Scientist: The target is the UPF0102 protein E6H00_06215 from the Terrabacteria group. The site combines a helix, a loop and a strand, with small nonpolar side chains lying close to charged ones. How does a nanobody cover the greasy parts while accommodating the charges?

The target sequence is: MPPGPARGAVGRHTSGHPASEGAPARRQRLGRLGEEAAVAVLRSRGYRILERNVRLRRGEVDVIAEEHGNLVFVEVKARRSEVYGTPAEAVGPRKQRALAALAAAYCSRRGLGERACRFDVVEVRLDRGGRPIRVDVLRDAFRP

The starting nanobody is: EVQLVESGGGLVQAGGSLRLSCVASGITFSDSATAWYRQPPGNERDWVATILVDLTYYADSVKGRFTVSRDNAKNTLYLQMNSLEPEDTATYYCWDHEHNIWGQGTLVTVSS

Folding the sequences together gives this model.
């Protein structure tokens, strides 16, 4: 029986703090942990991180980066998995349109309208304690 | 064939230091999460530290005293243990998430 991650691993917040984490706060913290792991892996693969958590009128994107001359808009999907088999969520058409609109606006503001744009997805799996256990980079994941 | 082999355990006085090594064969540590766990005598296995690329995570009980690192050229995971306490006595295991494999363990005994 191979031991999995041990029970009681640090990272699960069970503190008696006056502001105990509710579901929205816990989801936000897990999103930040996933983003940190995604950025580390992207950097290790030669991406240059330009901006993080960019919000414009019509949408938001987790990471804007550059790779080999391409401007890359990256959506990070983070989830905690206690059991294998949870499928990665696709980026739906509504989010794809929002990212396309954000990309156009970003390029217009920066005078980058002629740059090639690409949309990547990074999937991060976290254990029960919020530690990253797997990061998958899906290059050119969709074309809006 | 994937194998993890730990080494560096032994007997050390409280306050002392040890460095554990975990050499992998059949896998590459790049981009995969690897970790150290320990099993104190008569107890269940507890998480100690994890490394992913340059990100490190530690159990509260070892923060500031233990440092995990990885040398990808040597395909080796390390655990530097400083300011050891008797409560650190355990068999220490290396774990690779991608392949879900464990090493055989190396015993660390910290005497007062």
């Amino acid at each position: 029986m191979p031991p999995g991650p041990a029970r009681g691993a640090v990272g699960r917040h069970t503190s008696g703090h006056p502001a105990s984490e509710g579901a929205p706060a816990r989801r936000q913290r897990l999103g930040r942990l996933g983003e940190e792991a995604a950025v580390a892996v992207l950097r290790s693969r030669g991406y240059r991180i330009l901006e993080r958590n960019v919000r414009l009128r019509r949408g938001e994107v987790d990471v804007i980066a550059e790779e080999h001359g391409n401007l890359v808009f990256v959506e990070v999907k983070a989830r905690r998995s206690e059991v294998y088999g949870t499928p990665a969520e696709a980026v739906g058409p509504r989010k794809q349109r929002a990212l396309a609109a954000l990309a156009a606006a970003y390029c217009s503001r920066r005078g980058l309208g002629e740059r090639a744009c690409r949309f990547d997805v990074v999937e991060v799996r976290l254990d029960r304690g919020g530690r990253p256990i797997r990061v998958d980079v899906l290059r050119d994941a969709f074309r809006p | 064939e994937v194998q993890l082999v730990e080494s560096g355990g032994g007997l050390v006085q409280a306050g002392g230091s040890l460095r554990l090594s975990c050499v992998a064969s059949g896998i590459t540590f790049s981009d995969s999460a690897t970790a150290w766990y320990r099993q104190p005598p008569g107890n269940e296995r507890d998480w100690v530290a994890t490394i992913l690329v340059d990100l490190t995570y530690y159990a509260d009980s070892v923060k500031g005293r233990f440092t995990v690192s990885r040398d990808n050229a040597k395909n080796t995971l390390y655990l530097q243990m400083n300011s050891l306490e008797p409560e650190d006595t355990a068999t220490y295991y290396c774990w690779d998430h991608e392949h879900n494999i464990w090493g055989q363990g190396t015993l660390v005994t910290v005497s007062s």

Colleague: Every structure and binding effect here is a prediction, and nothing is measured. Numbering is sequential along each chain and follows no antibody scheme.

At the start, the binder's CDR2 uses Leu55 against the target helix, and Leu52 and Tyr57 against the target loop. Its Ala33 and His97 meet target Ile133 on the strand, while its Asp31 pairs with target Arg45. Framework residues touch target Arg131 and the N-terminal stretch.

Scientist: What does Ala33Val do in CDR1?

Colleague: The modelled interaction gets weaker. Alanine rests against target Ile133, and with valine the complex has no reliable pose. Two extra methyl groups may be hard to accommodate in this parent sequence.

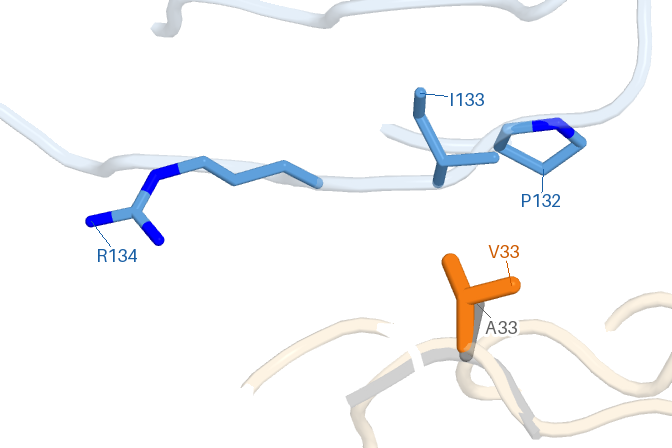
Ala33Val is laid onto the earlier design's pose near target Pro132, Ile133 and Arg134, with the old side chain gray, the new one orange and target residues blue. Only one of the repeated predictions is pictured each time, with dashes for its possible hydrogen bonds; a bond that most other predictions lack is treated as absent in the text.

Scientist: And Ala33Phe?

Colleague: It also ranks worse. An aromatic ring could in principle cover more of target Ile133 than a methyl does, but no dependable binding geometry emerges, perhaps for lack of room.

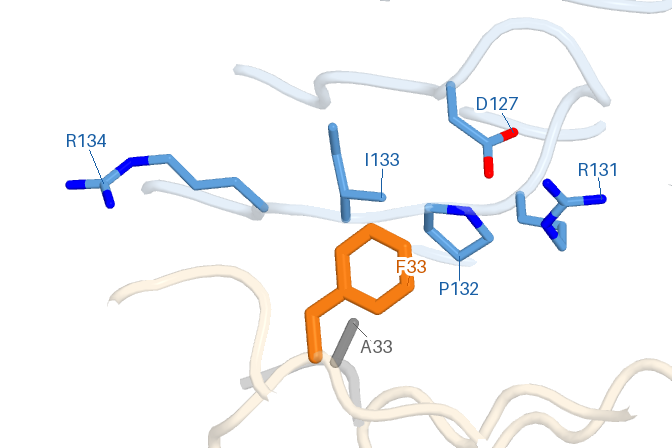
Ala33Phe is laid onto the earlier design's pose near target Pro132, Ile133 and Arg134.

Scientist: How about Tyr57Asn in CDR2?

Colleague: That is computed to be unfavorable. Tyrosine lies against target Arg131 and Pro132, both natural partners for an aromatic face. Asparagine's small amide probably cannot replace that surface, and the binder's placement becomes uncertain.

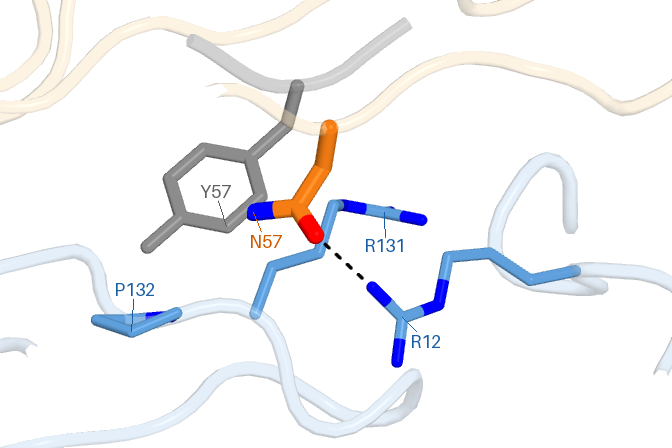
Tyr57Asn is shown with target Arg12, Arg131 and Pro132.

Scientist: What happens with Ala33Val+Glu98Gln?

Colleague: The pair ranks worse. In the parent sequence, Ala33 meets target Ile133 and CDR3's Glu98 only grazes target Arg134; the variant has no trustworthy pose. Since the valine is unfavorable by itself here, this says little about glutamine.

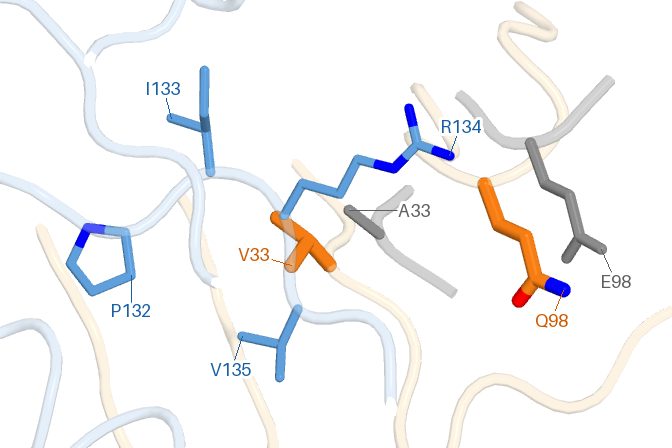
Ala33Val+Glu98Gln is shown with target Pro132 through Val135.

Scientist: And Leu52Val+Tyr57Phe, both in CDR2?

Colleague: Predicted binding weakens. Both original residues touch target Pro132, and the tyrosine also meets Arg131. The variant shortens one side chain and removes a hydroxyl from the other. Its pose is unresolved, and either substitution could be responsible.

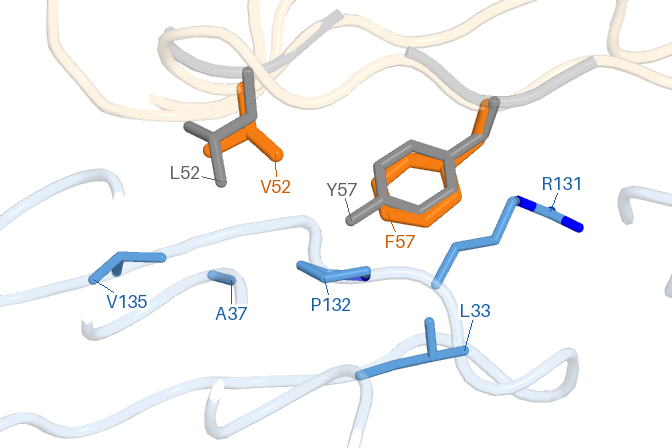
Leu52Val+Tyr57Phe is shown with target Ala37, Arg131, Pro132 and Val135.

Scientist: What about Asp31Tyr in CDR1?

Colleague: The computed effect is unfavorable. Aspartate forms a salt bridge with Arg45 on the target helix, which neutral tyrosine cannot do. Losing that charge pair may be why the model no longer places the binder with confidence.

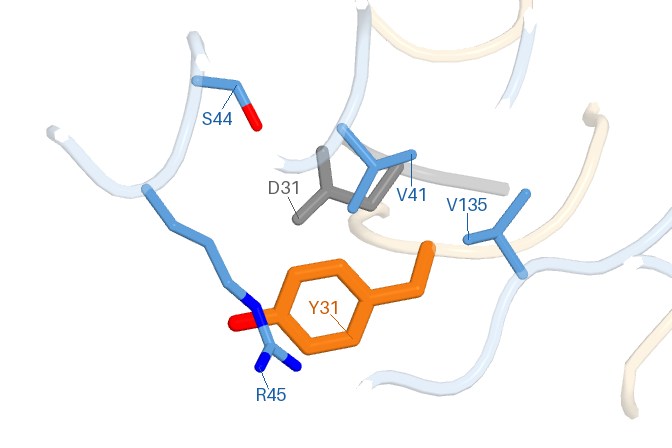
Asp31Tyr is shown with target Val41, Ser44 and Arg45.

Scientist: How does Ala33Ile+His97Trp fare?

Colleague: It ranks below the parent sequence. The alanine and CDR3's histidine both contact target Ile133, so enlarging them together might crowd that spot. There is no credible pose to check this against, and the two effects cannot be separated.

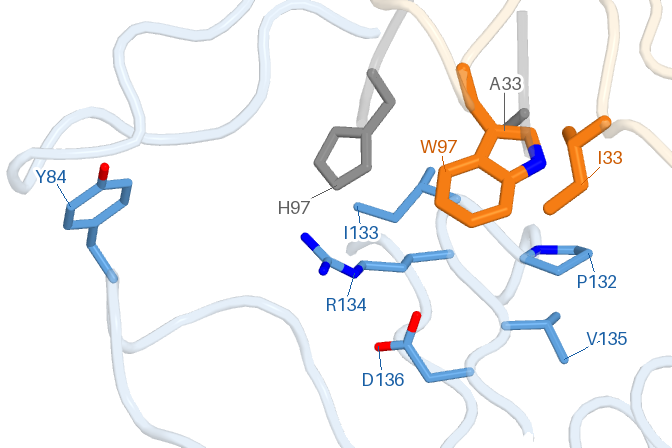
Ala33Ile+His97Trp is shown with target Pro132 through Asp136.

Scientist: And Ala33Asp?

Colleague: The modelled interaction gets weaker, with no settled pose. A carboxylate replaces the methyl beside target Ile133. Burying a charge costs it its surrounding water, and a hydrocarbon neighbour would offer little in return.

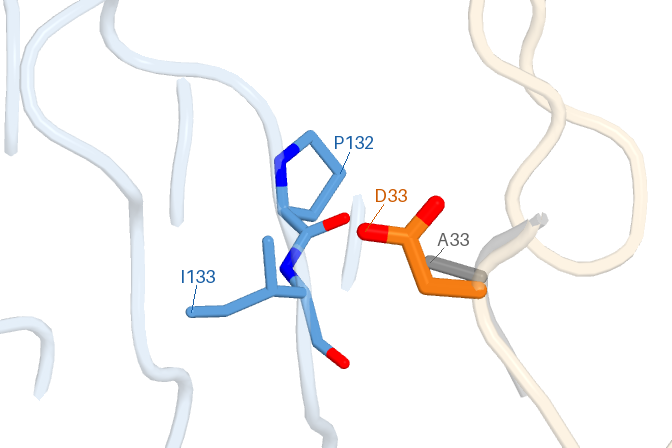
Ala33Asp is laid onto the earlier design's pose near target Pro132 and Ile133.

Scientist: What does Leu52Phe do?

Colleague: The ranking is essentially unchanged. Leucine touches target Pro132, whereas phenylalanine also reaches Ala37, Val41, Arg134 and Val135, spanning helix and strand. Meanwhile, binder Leu55 loses target Ala37. The ring seems to fit, but its wider reach brings no net predicted gain, so the parent sequence stays.

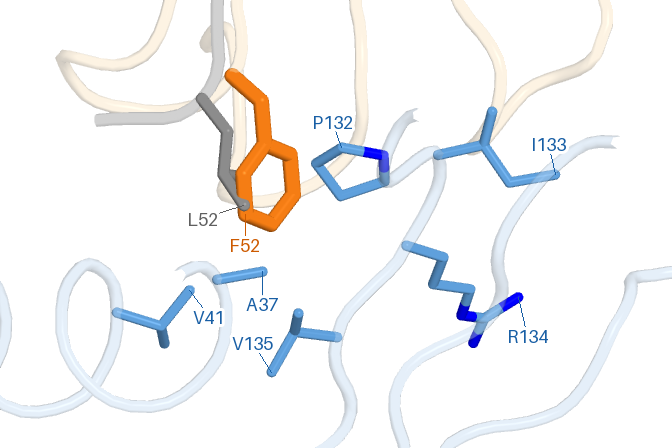
Leu52Phe is shown with target Ala37, Val41 and Pro132 through Val135.

Scientist: And Val53Ser+Trp95Met, in CDR2 and CDR3?

Colleague: The computed effect is about neutral. Valine only brushes target Ala40, Val41 and Ser44, while serine sits against Ala40 and hydrogen-bonds to its backbone. Neither residue at position 95 holds a steady target contact. The pose shifts, with binder Leu52 gaining target Val41 and Val135 and binder Leu55 losing Ala37. Neither substitution is kept.

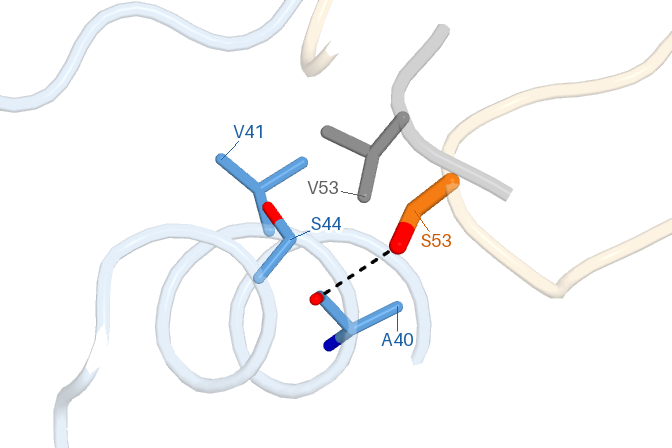
Val53Ser is shown with target Ala40, Val41 and Ser44.

Scientist: What about Trp95Ser?

Colleague: The modelled interaction gets much stronger, and this variant becomes the parent sequence. Direct contacts don't explain it, since neither tryptophan nor serine touches the target consistently. Elsewhere, binder Leu52 gains target Val41 and binder Val53 gains Ser44, while Leu55 loses Ala37. Removing the bulky ring may let the binder settle differently against the helix, though that is an inference.

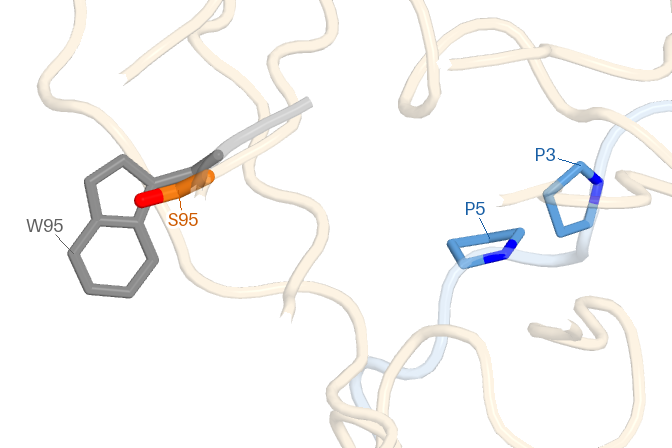
Trp95Ser is shown with target Pro3 and Pro5.

Scientist: With Ser95 in place, what does Leu52Gln do?

Colleague: It ranks far worse. Leucine now nestles among target Ala37, Val41 and Pro132, all nonpolar, and glutamine leaves the pose undetermined. Its amide would probably lack hydrogen-bond partners there, which fits the earlier tolerance for hydrophobic phenylalanine.

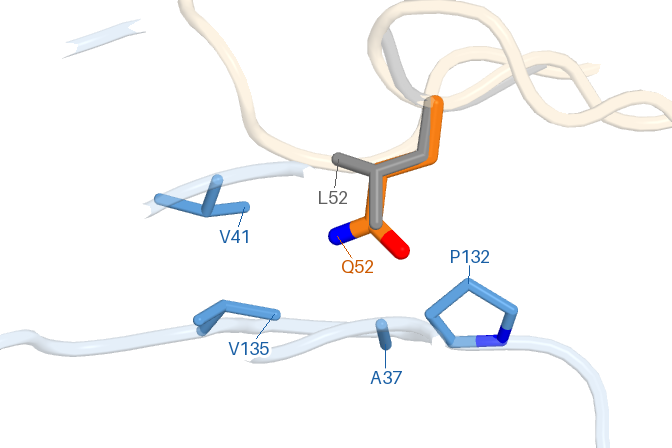
Leu52Gln is laid onto the earlier design's pose near target Ala37, Val41, Pro132 and Val135.

Scientist: And Leu55Val+Tyr57Lys?

Colleague: That is computed to be strongly unfavorable. Leucine covers target Ala40 and tyrosine covers Arg131 and Pro132, but the variant has no convincing arrangement. Valine has less reach, and lysine trades the ring for a positive charge near an arginine. Either or both could matter.

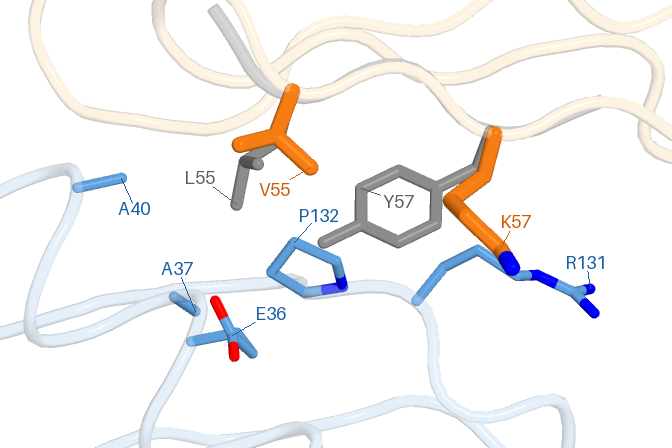
Leu55Val+Tyr57Lys is laid onto the earlier design's pose near target Ala40, Arg131 and Pro132.

Scientist: How about Leu55Asp?

Colleague: Predicted binding becomes much weaker. The leucine's contact with target Ala40 gives way to an uncertain pose. Aspartate is a poor partner for a methyl group, and it may also be repelled by nearby target Glu36.

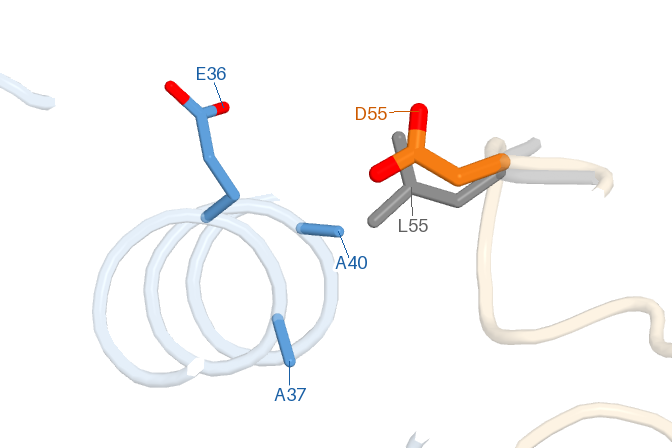
Leu55Asp is laid onto the earlier design's pose near target Glu36, Ala37 and Ala40.

Scientist: What does Ala33Val do in this parent sequence?

Colleague: Here it ranks better and is carried forward. Valine keeps alanine's contact with target Ile133 and adds Pro132, extending the nonpolar fit. The same substitution is unfavorable alongside Trp95, so its value depends on position 95. Perhaps serine leaves space that tryptophan denies it.

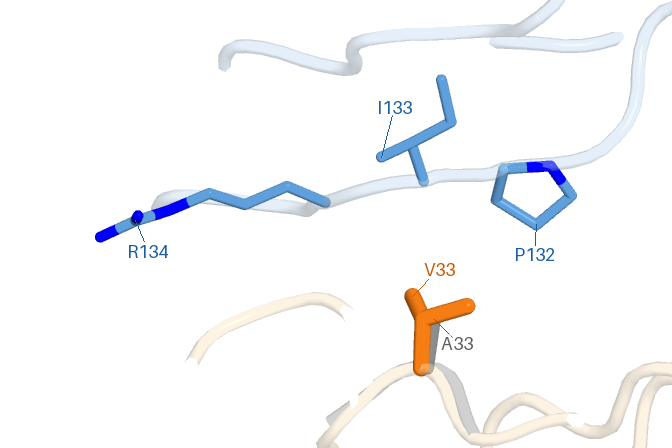
Ala33Val is shown near target Pro132, Ile133 and Arg134, with the old binder laid onto the new pose.

Scientist: And Val53Ile?

Colleague: The modelled interaction gets far weaker. Valine lies against target Ala40, Val41 and Ser44, while isoleucine retains only Ala40. One extra carbon may disturb the fit against the helix in this setting, even though the side chain remains hydrophobic.

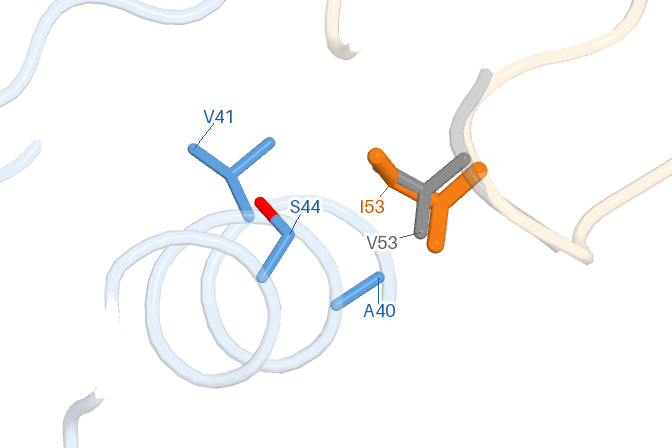
Val53Ile is shown with target Ala40, Val41 and Ser44.

Scientist: What about His97Lys+Glu98Gln in CDR3?

Colleague: The pair is computed to be favorable and joins the parent sequence. The pose shifts, and lysine keeps histidine's contact with target Ile133. Where glutamate hardly reached target Arg134, glutamine lies against it and makes a backbone hydrogen bond to it. It also hydrogen-bonds to the backbone of target Val135 and to Asp136.

An amide can both donate and accept hydrogen bonds, and it avoids placing a negative charge beside Asp136. That is a plausible explanation, but neither substitution is tested alone, so the credit is shared.

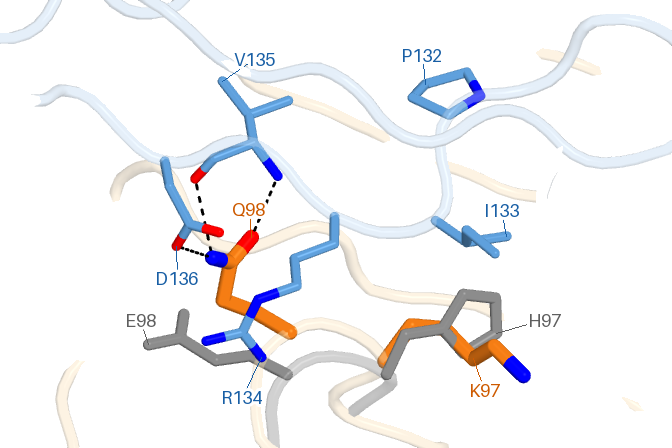
His97Lys+Glu98Gln is shown with target Pro132 through Asp136.

Scientist: And Asp31Leu+Val53Ile?

Colleague: It ranks worse, so the parent sequence stands. Aspartate hydrogen-bonds to target Ser44 and forms the salt bridge with Arg45, whereas leucine holds no steady contact. The pose shifts, and this time isoleucine keeps valine's contacts with target Ala40, Val41 and Ser44. The lost polar bonds probably matter, but isoleucine is unfavorable alone in the preceding parent sequence and may contribute too.

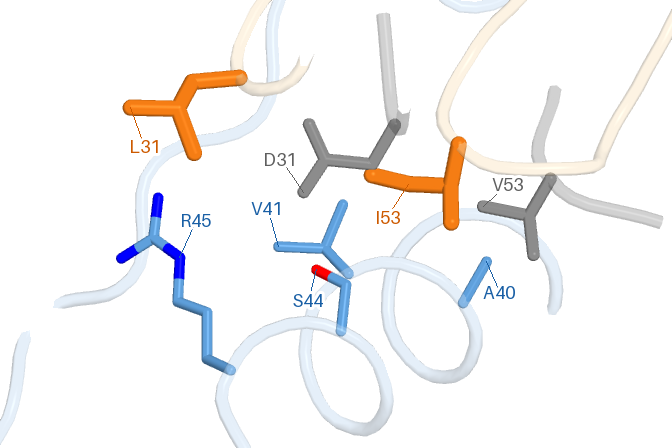
Asp31Leu+Val53Ile is shown with target Ala40, Val41, Ser44 and Arg45.

Scientist: Which design comes out best overall?

Colleague: The one carrying Ala33Val+Trp95Ser+His97Lys+Glu98Gln. It ranks far better than the start, and its interface is predicted with confidence.

Its sequence is: EVQLVESGGGLVQAGGSLRLSCVASGITFSDSVTAWYRQPPGNERDWVATILVDLTYYADSVKGRFTVSRDNAKNTLYLQMNSLEPEDTATYYCSDKQHNIWGQGTLVTVSS

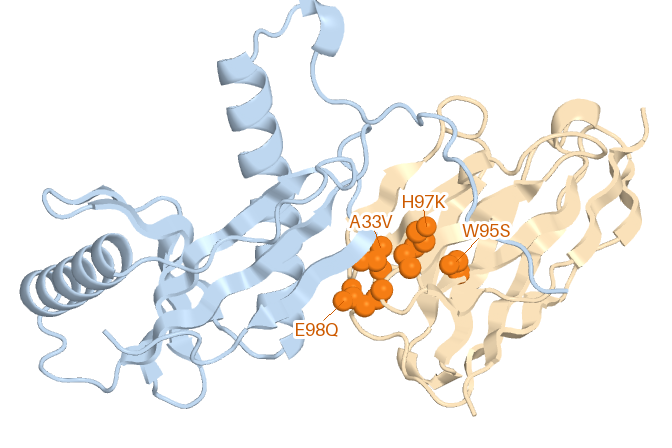
The whole final complex is shown with the target pale blue, the binder pale orange and side chains that differ from the start as orange spheres.

Scientist: So what does this target want from a binder?

Colleague: The predictions favor a nonpolar centre with polar contacts at its edges. On the binder, Leu52 spans target Ala37, Val41 and Pro132, while Val53 and Leu55 cover the helix around Ala40. Tyr57 and framework Trp47 provide aromatic surfaces for target Arg131. Val33 fits against target Pro132 and Ile133 when position 95 is serine, a small residue that appears to help indirectly.

At the edges, the predictions favor an acidic binder residue at 31, facing target Ser44 and Arg45. They also favor Lys97 with Gln98, the lysine against target Ile133 and the glutamine hydrogen-bonding along Arg134 to Asp136.

They argue against aspartate at binder position 33 or 55, glutamine at 52, isoleucine at 53, and giving up either the ring at 57 or the charge at 31. Enlarging position 33 is also disfavored while Trp95 remains.